The starting design is an 87-residue helical minibinder that lays its first two helices against a type IV pilin protein from Alkalimarinus sediminis. All structures and effects on binding described here are computational predictions, not laboratory measurements.

Target sequence: MAYPSYTSHVNKTYRADAQADLLAAAQAAERFYTANFTYSGFSLGTAATDEYVNWSPSDGSSAKKRYTLTVVTATANTYTLRAIPTGGQTGDGAIEVDADGSRRWNPANDSTAAAGQTYW

Starting design: SAGRRQAIHMYEQLLQVIPAAILRDRLLQLIAEGKITRAQAKEFHASMVPIIDAIAKRGAQRQESHERVARRFRRVLAKRAKKLVAQ

This is the structural model for those sequences.
Amino acid sequence: MAYPSYTSHVNKTYRADAQADLLAAAQAAERFYTANFTYSGFSLGTAATDEYVNWSPSDGSSAKKRYTLTVVTATANTYTLRAIPTGGQTGDGAIEVDADGSRRWNPANDSTAAAGQTYW
Amino acid sequence: SAGRRQAIHMYEQLLQVIPAAILRDRLLQLIAEGKITRAQAKEFHASMVPIIDAIAKRGAQRQESHERVARRFRRVLAKRAKKLVAQ
């Protein structure tokens, strides 16, 4: 296996952070579901009503984010959460997690992780 | 170490996802069949969350597969859902 370049290694590290943050956001969605018996209305952000932050790495400042976390859909019984690369992470591809456990990465598309791409 | 504990905690989080989906799908099915109300489903769901947490924690500590964790949860769910429907 070829040794990854510096940029590739940095992107991989931030992607791992975003995967962890997406899982934490998914757990927040499950807490919301337990309280409401619906995902409808689940939100990410910094407001008091938001269930998790909308950036990654979550342990850094939002000004230095490498991903924006977003709720793509949240219905009565489903959700899709997406991390969209930003700043230096641009071009690394979006990652997603669904309520059914599907976890996707599309390295060719920053805007969406189509089903059947790389799973994580 | 701190790194190992974090990795186990992340895997524990992953192991919760499929059991949570199984629970949700089963309760929706029971509602659709007219066997329980939404209020009963909400209360039952809340009672099952700690069980999912315990099964996922055990599975992560033992490095169990997602399939084995899901299978264990299905057994517990079947038993407890039967009691729910019977009341």

Helix 1 of the binder follows a target helix past A20, L23 and Q27, and also reaches target G101 and R103. Farther along, binder R24 forms a salt bridge with target E30 and hydrogen bonds to the target's Y39 and the backbone of its N77 and A99. Helix 2 covers target Y33, T34 and F37. Each round is compared with the reference, the best design so far, which is initially this one.

The opening round tests L28F in helix 1, where the leucine rests against target N77. Predicted affinity is lower. The phenylalanine touches target F37 as well as N77, but binder R24 loses both its packing and its hydrogen bond with N77. The ring may gain its contact at the expense of this neighbor, and the starting design remains the reference.

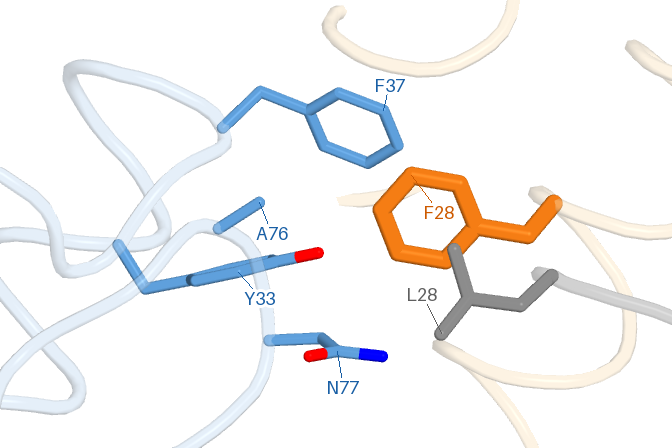
L28F is shown with target Y33, F37, A76 and N77, with the old side chain gray, the new one orange and target residues blue. Throughout, dashed lines are the polar contacts of just the one model drawn; some don't hold up in repeat predictions, and the text doesn't count them.

Round 2 combines Q6R and L14Y, both in helix 1. The glutamine has no steady target contact, while the leucine lies against target L23 and R103. The pair is expected to enhance affinity greatly, and both substitutions enter the reference. R6 forms a salt bridge with target D17, and Y14 keeps the leucine's partners while extending to target G101. Binder M10 also picks up target Q19, although binder L27 leaves target F37. Charge pairing and the broad aromatic face could both contribute, and this round cannot separate them.

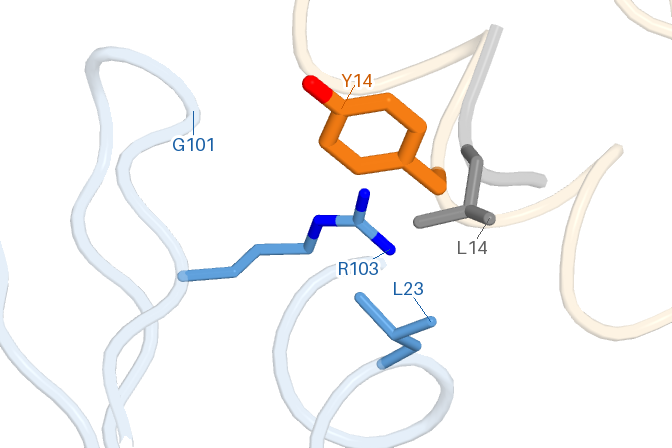
L14Y is shown with target L23, G101 and R103.

Round 3 makes H45Y in helix 2, replacing a histidine that nestles against target Y33, T34 and F37. Predicted binding is sharply reduced, so the substitution is dropped. The variant has no reliable placement on the target, which leaves its contacts unknown. One possibility is that a site suited to the compact imidazole ring accommodates tyrosine poorly.

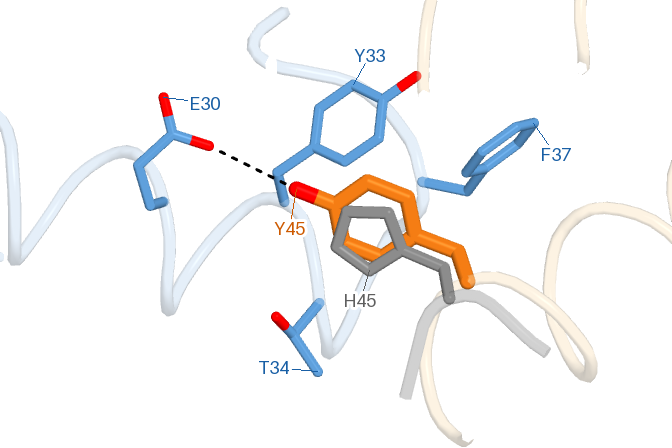
H45Y is shown with target E30, Y33, T34 and F37.

In round 4, R24K accompanies L28F. In the reference, the arginine lies against target Y33, Y39 and N77 and hydrogen bonds to Y39 and the backbone of N77 and A99, while the leucine touches N77. This combination is predicted to be strongly deleterious and is set aside. No dependable bound structure emerges. Lysine keeps the charge but lacks the flat guanidinium group that lets arginine bridge several acceptors. That is a plausible cause, but L28F carried a predicted cost in round 1 and may share the responsibility.

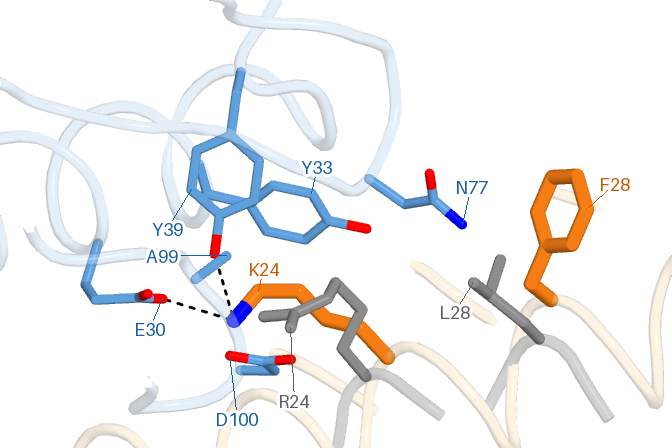
R24K and L28F are shown with target E30, Y33, Y39, N77, A99 and D100.

Round 5 introduces A21E in helix 1, where the alanine sits against target D100. The substitution is expected to hurt considerably and is not kept. The position of the bound variant is uncertain, but a longer, acidic side chain beside an aspartate would probably bring both crowding and repulsion.

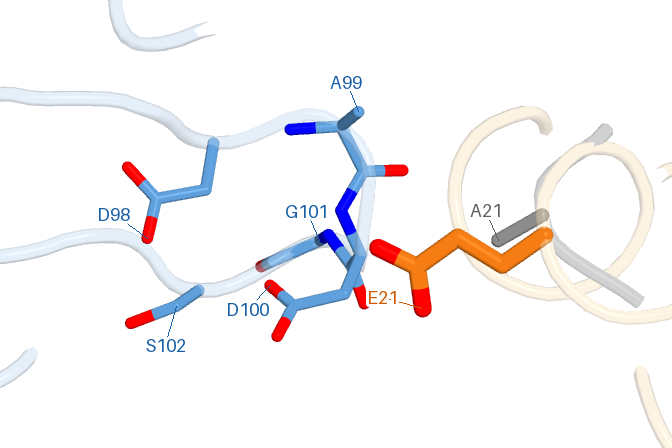
A21E, laid onto the earlier design's pose, is shown with target D98, A99, D100, G101 and S102.

Round 6 turns to Q16R in helix 1. The glutamine touches target Q27 and forms a hydrogen bond with it. Predicted affinity is higher, and R16 joins R6 and Y14 in the reference. The arginine still lies against Q27 but makes no steady hydrogen bond, so the contacts do not explain the gain. Its positive charge may suit a target face that carries several acidic residues.

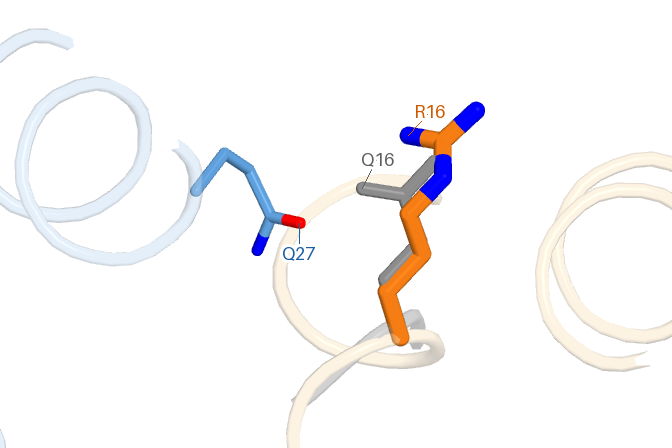
Q16R is shown with target Q27.

Round 7 pairs Y14L with K79R. The tyrosine covers target L23, G101 and R103, whereas the lysine, in helix 3, has no steady partner on the target. Predicted affinity is much lower, and neither substitution is retained. Leucine keeps L23 and R103 but no longer reaches G101, and binder Q13 loses its packing and backbone hydrogen bond with target Q27. Since R79 also stays clear of the target, removal of the tyrosine is the likelier cause, though it is not tested alone.

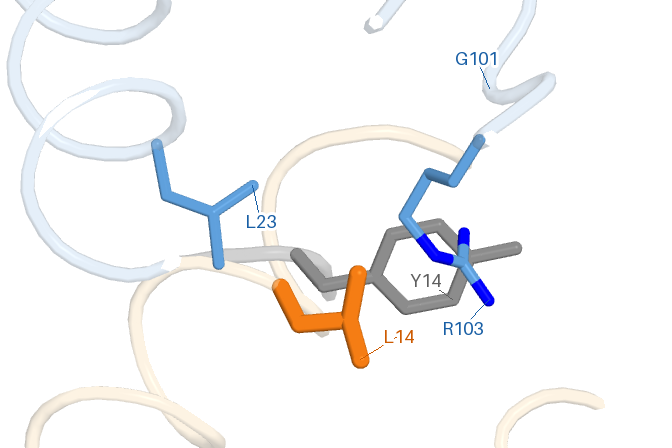
Y14L is shown with target L23, G101 and R103.

H45Y returns in round 8, now in the reference containing R16, where the histidine still meets target Y33, T34 and F37. It is expected to reduce affinity substantially and is again discarded. This time the complex is well enough defined to show tyrosine keeping those partners and adding a hydrogen bond to target E30. The contacts alone do not account for the loss. Both attempts are consistent with a poor fit for the larger ring, for which an extra hydrogen bond does not compensate.

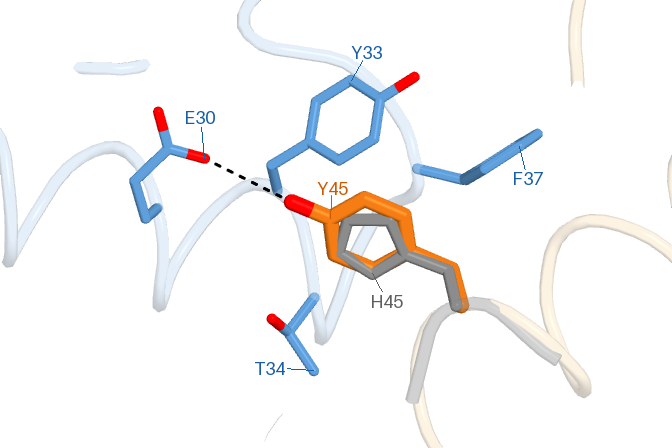
H45Y is shown with target E30, Y33, T34 and F37.

Round 9 tests A46S in helix 2, at an alanine that only grazes target T34. Predicted binding is essentially unchanged, and the reference keeps alanine. Serine makes the same glancing contact, suggesting that a small hydroxyl group at this margin has little to gain or disturb.

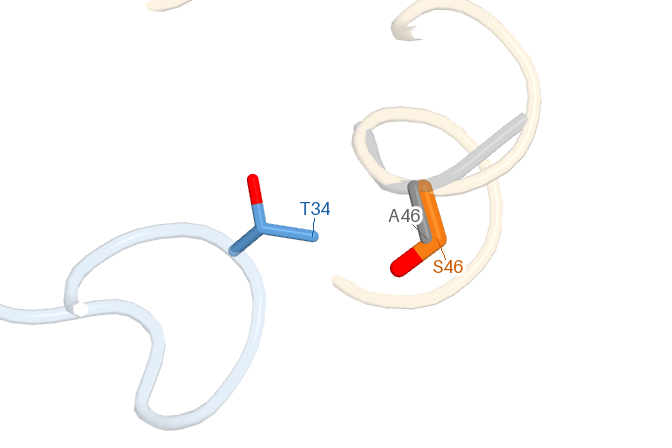
A46S is shown with target T34.

Round 10 brings together Y14S and K42I. The tyrosine spans target L23, G101 and R103, while the lysine, in helix 2, leans on target F37 and hydrogen bonds to the backbone of target A35. A large drop in affinity is predicted, and the reference stands. Serine scarcely reaches L23 and R103, isoleucine keeps F37 but cannot supply the hydrogen bond, and binder Q13 loses its backbone bond to target Q27. Binder R6 gains a salt bridge with target D21, and binder V17 and L27 settle against target G101 and F37, respectively. These additions apparently cannot offset the losses, which could stem from either substitution or both.

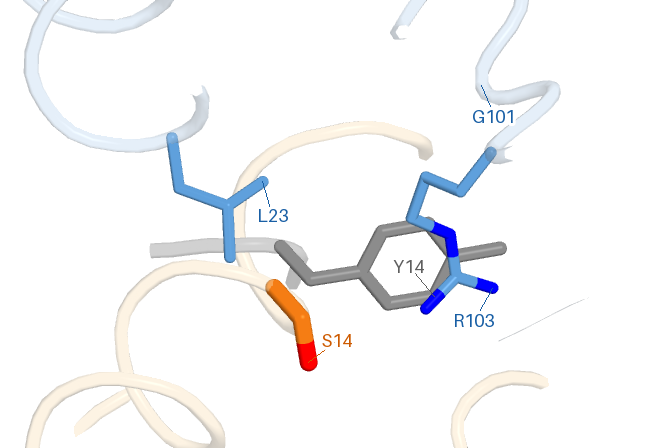
Y14S is shown with target L23, G101 and R103.

In round 11, A20D replaces a helix 1 alanine that brushes target E30. Predicted binding is greatly reduced, so alanine stays. No trustworthy arrangement of the complex is found. As in round 5, the likely difficulty is a new carboxylate placed close to one on the target.

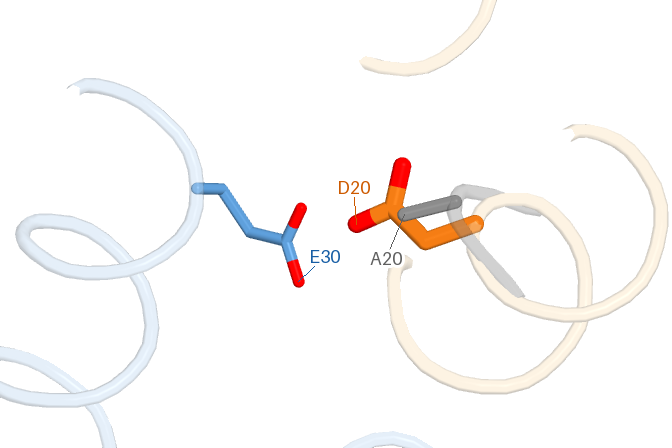
A20D, laid onto the earlier design's pose, is shown with target E30.

Round 12 examines R38L in helix 2, where the arginine rests on target F37. The substitution is predicted to be deleterious and is not carried forward. Leucine also meets F37, but binder K42 loses its hydrogen bond to the backbone of target A35. Arginine may help hold this part of the helix in position, or its charge may interact favorably with the aromatic ring.

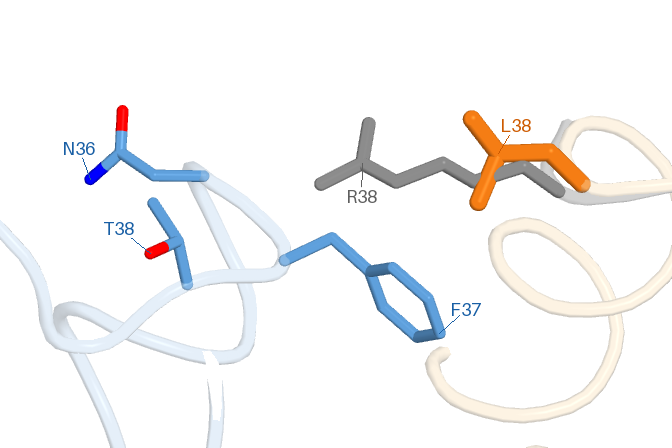
R38L is shown with target N36, F37 and T38.

Round 13 makes R16L, replacing the arginine that lies along target Q27. Predicted affinity falls steeply, and R16 is retained. Leucine still touches Q27, but binder Q13 trades its packing and backbone hydrogen bond there for a different hydrogen bond to the same residue. Binder R24 also loses its bond to the backbone of target A99. With arginine ahead of both glutamine and leucine, position 16 seems to favor a long, positive side chain over simple nonpolar contact.

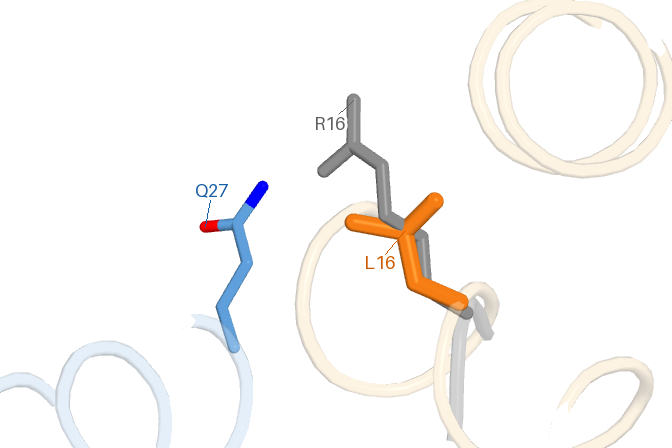
R16L is shown with target Q27.

Round 14 tries I31M in helix 1, where the isoleucine abuts target F37. The substitution is predicted to be neutral, leaving the reference as it is. Methionine preserves the contact, so either nonpolar shape appears adequate beside this ring.

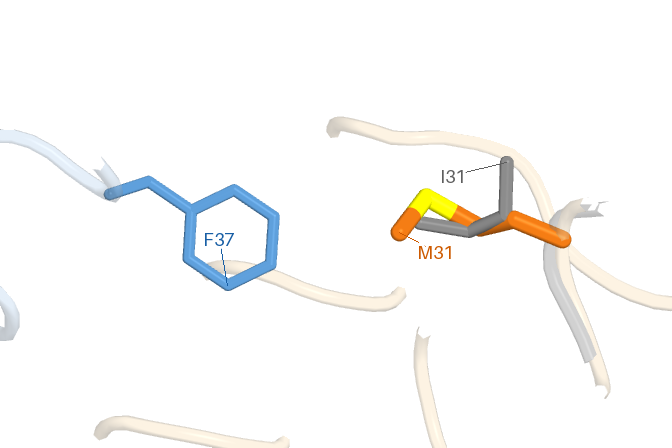
I31M is shown with target F37.

Round 15 combines I31D with V49D. The isoleucine contacts target F37, and the valine, in helix 2, lightly touches target T34. Together they are expected to hurt binding severely, and neither is adopted. The variant cannot be placed on the target with confidence. Aspartate is costly to remove from water and tends to destabilize helices, so either position could be responsible.

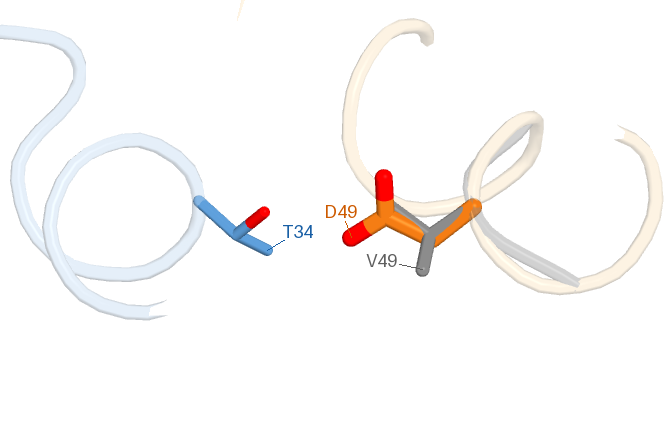
V49D, laid onto the earlier design's pose, is shown with target T34.

Round 16 tests V17Y in helix 1. In the reference, the valine lies just within reach of target A26, Q27, Y79, D98, A99 and G101. Predicted affinity is far lower, and the valine stays. Tyrosine presses against target A26 and E30 and hydrogen bonds to the backbone of target L23 and Q27, while binder L27 regains target F37. However, binder Y14 loses target L23, binder R16 loses target Q27, and the backbone bond between binder Q13 and Q27 disappears. The ring is probably too large to fit without displacing its neighbors.

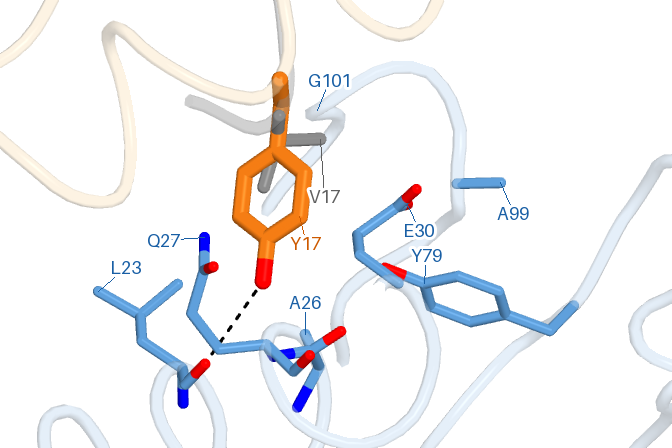
V17Y is shown with target L23, A26, Q27, E30, Y79, A99 and G101.

Round 17 makes V17I at the same loosely enclosed valine. Predicted binding is improved, and I17 becomes part of the reference. Isoleucine keeps the light contacts and also brushes target L23, V97 and D100. Its extra methylene group probably fills the hollow a little better without the disruption seen with tyrosine.

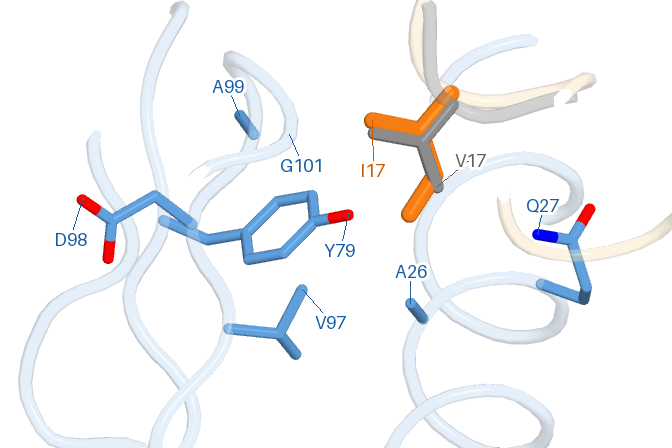
V17I is shown with target A26, Q27, Y79, V97, D98, A99 and G101.

Round 18 revisits L28F in the updated reference, whose leucine still touches target N77. Predicted affinity is about the same, and the substitution is not adopted. Phenylalanine keeps the N77 contact. Binder R24 again loses its packing there, but now keeps the hydrogen bond and gains a salt bridge with target E30, while binder I17 and L27 pack against target A99 and F37, respectively. These changes may balance out, and the contrast with round 1 suggests that the cost of a substitution depends on the surrounding sequence.

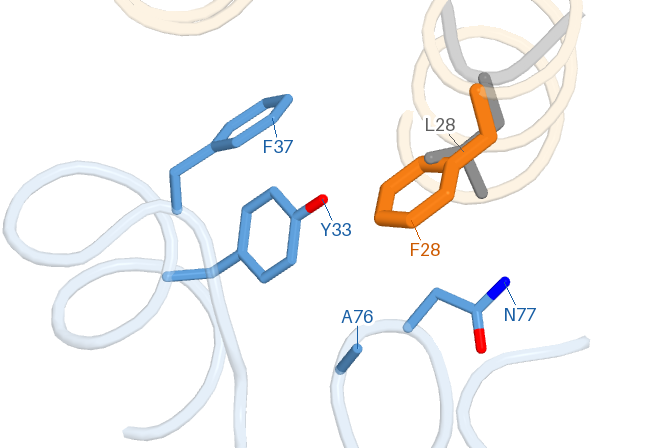
L28F is shown with target Y33, F37, A76 and N77.

The best design overall is the reference from round 17, carrying Q6R, L14Y, Q16R and V17I. Its interface is modelled with confidence, and its predicted affinity is much higher than that of the starting design.

Final design: SAGRRRAIHMYEQYLRIIPAAILRDRLLQLIAEGKITRAQAKEFHASMVPIIDAIAKRGAQRQESHERVARRFRRVLAKRAKKLVAQ

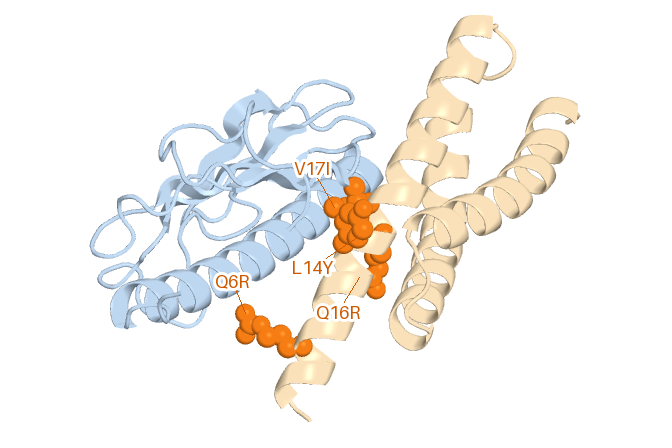
The final complex is shown with the target pale blue, the binder pale orange and the side chains that differ from the start as orange spheres.

For this target, the predictions favor a first helix that combines positive charge with closely fitted packing. The preferred pairing is arginine at binder position 6, opposite target D17, with tyrosine at 14, across target L23, G101 and R103, although their separate contributions remain unresolved. Position 16 favors arginine beside target Q27, and position 17 favors a medium-sized aliphatic side chain, best supplied here by isoleucine. Binder M10 and Q13 complete this stretch along the target helix, while binder R24 appears worth preserving for its hydrogen bonds to target Y39 and the backbone of target N77 and A99.

Around target F37, the predictions support isoleucine or methionine at binder position 31, arginine at 38 and histidine at 45, with binder K42 reaching the backbone of target A35. Position 46 accepts alanine or serine, and phenylalanine offers no advantage over leucine at 28. The predictions disfavor acidic side chains at binder positions 20 and 21, which face target E30 and D100, as well as paired aspartates at 31 and 49 and tyrosine at 17 or 45, even where the ring adds hydrogen bonds.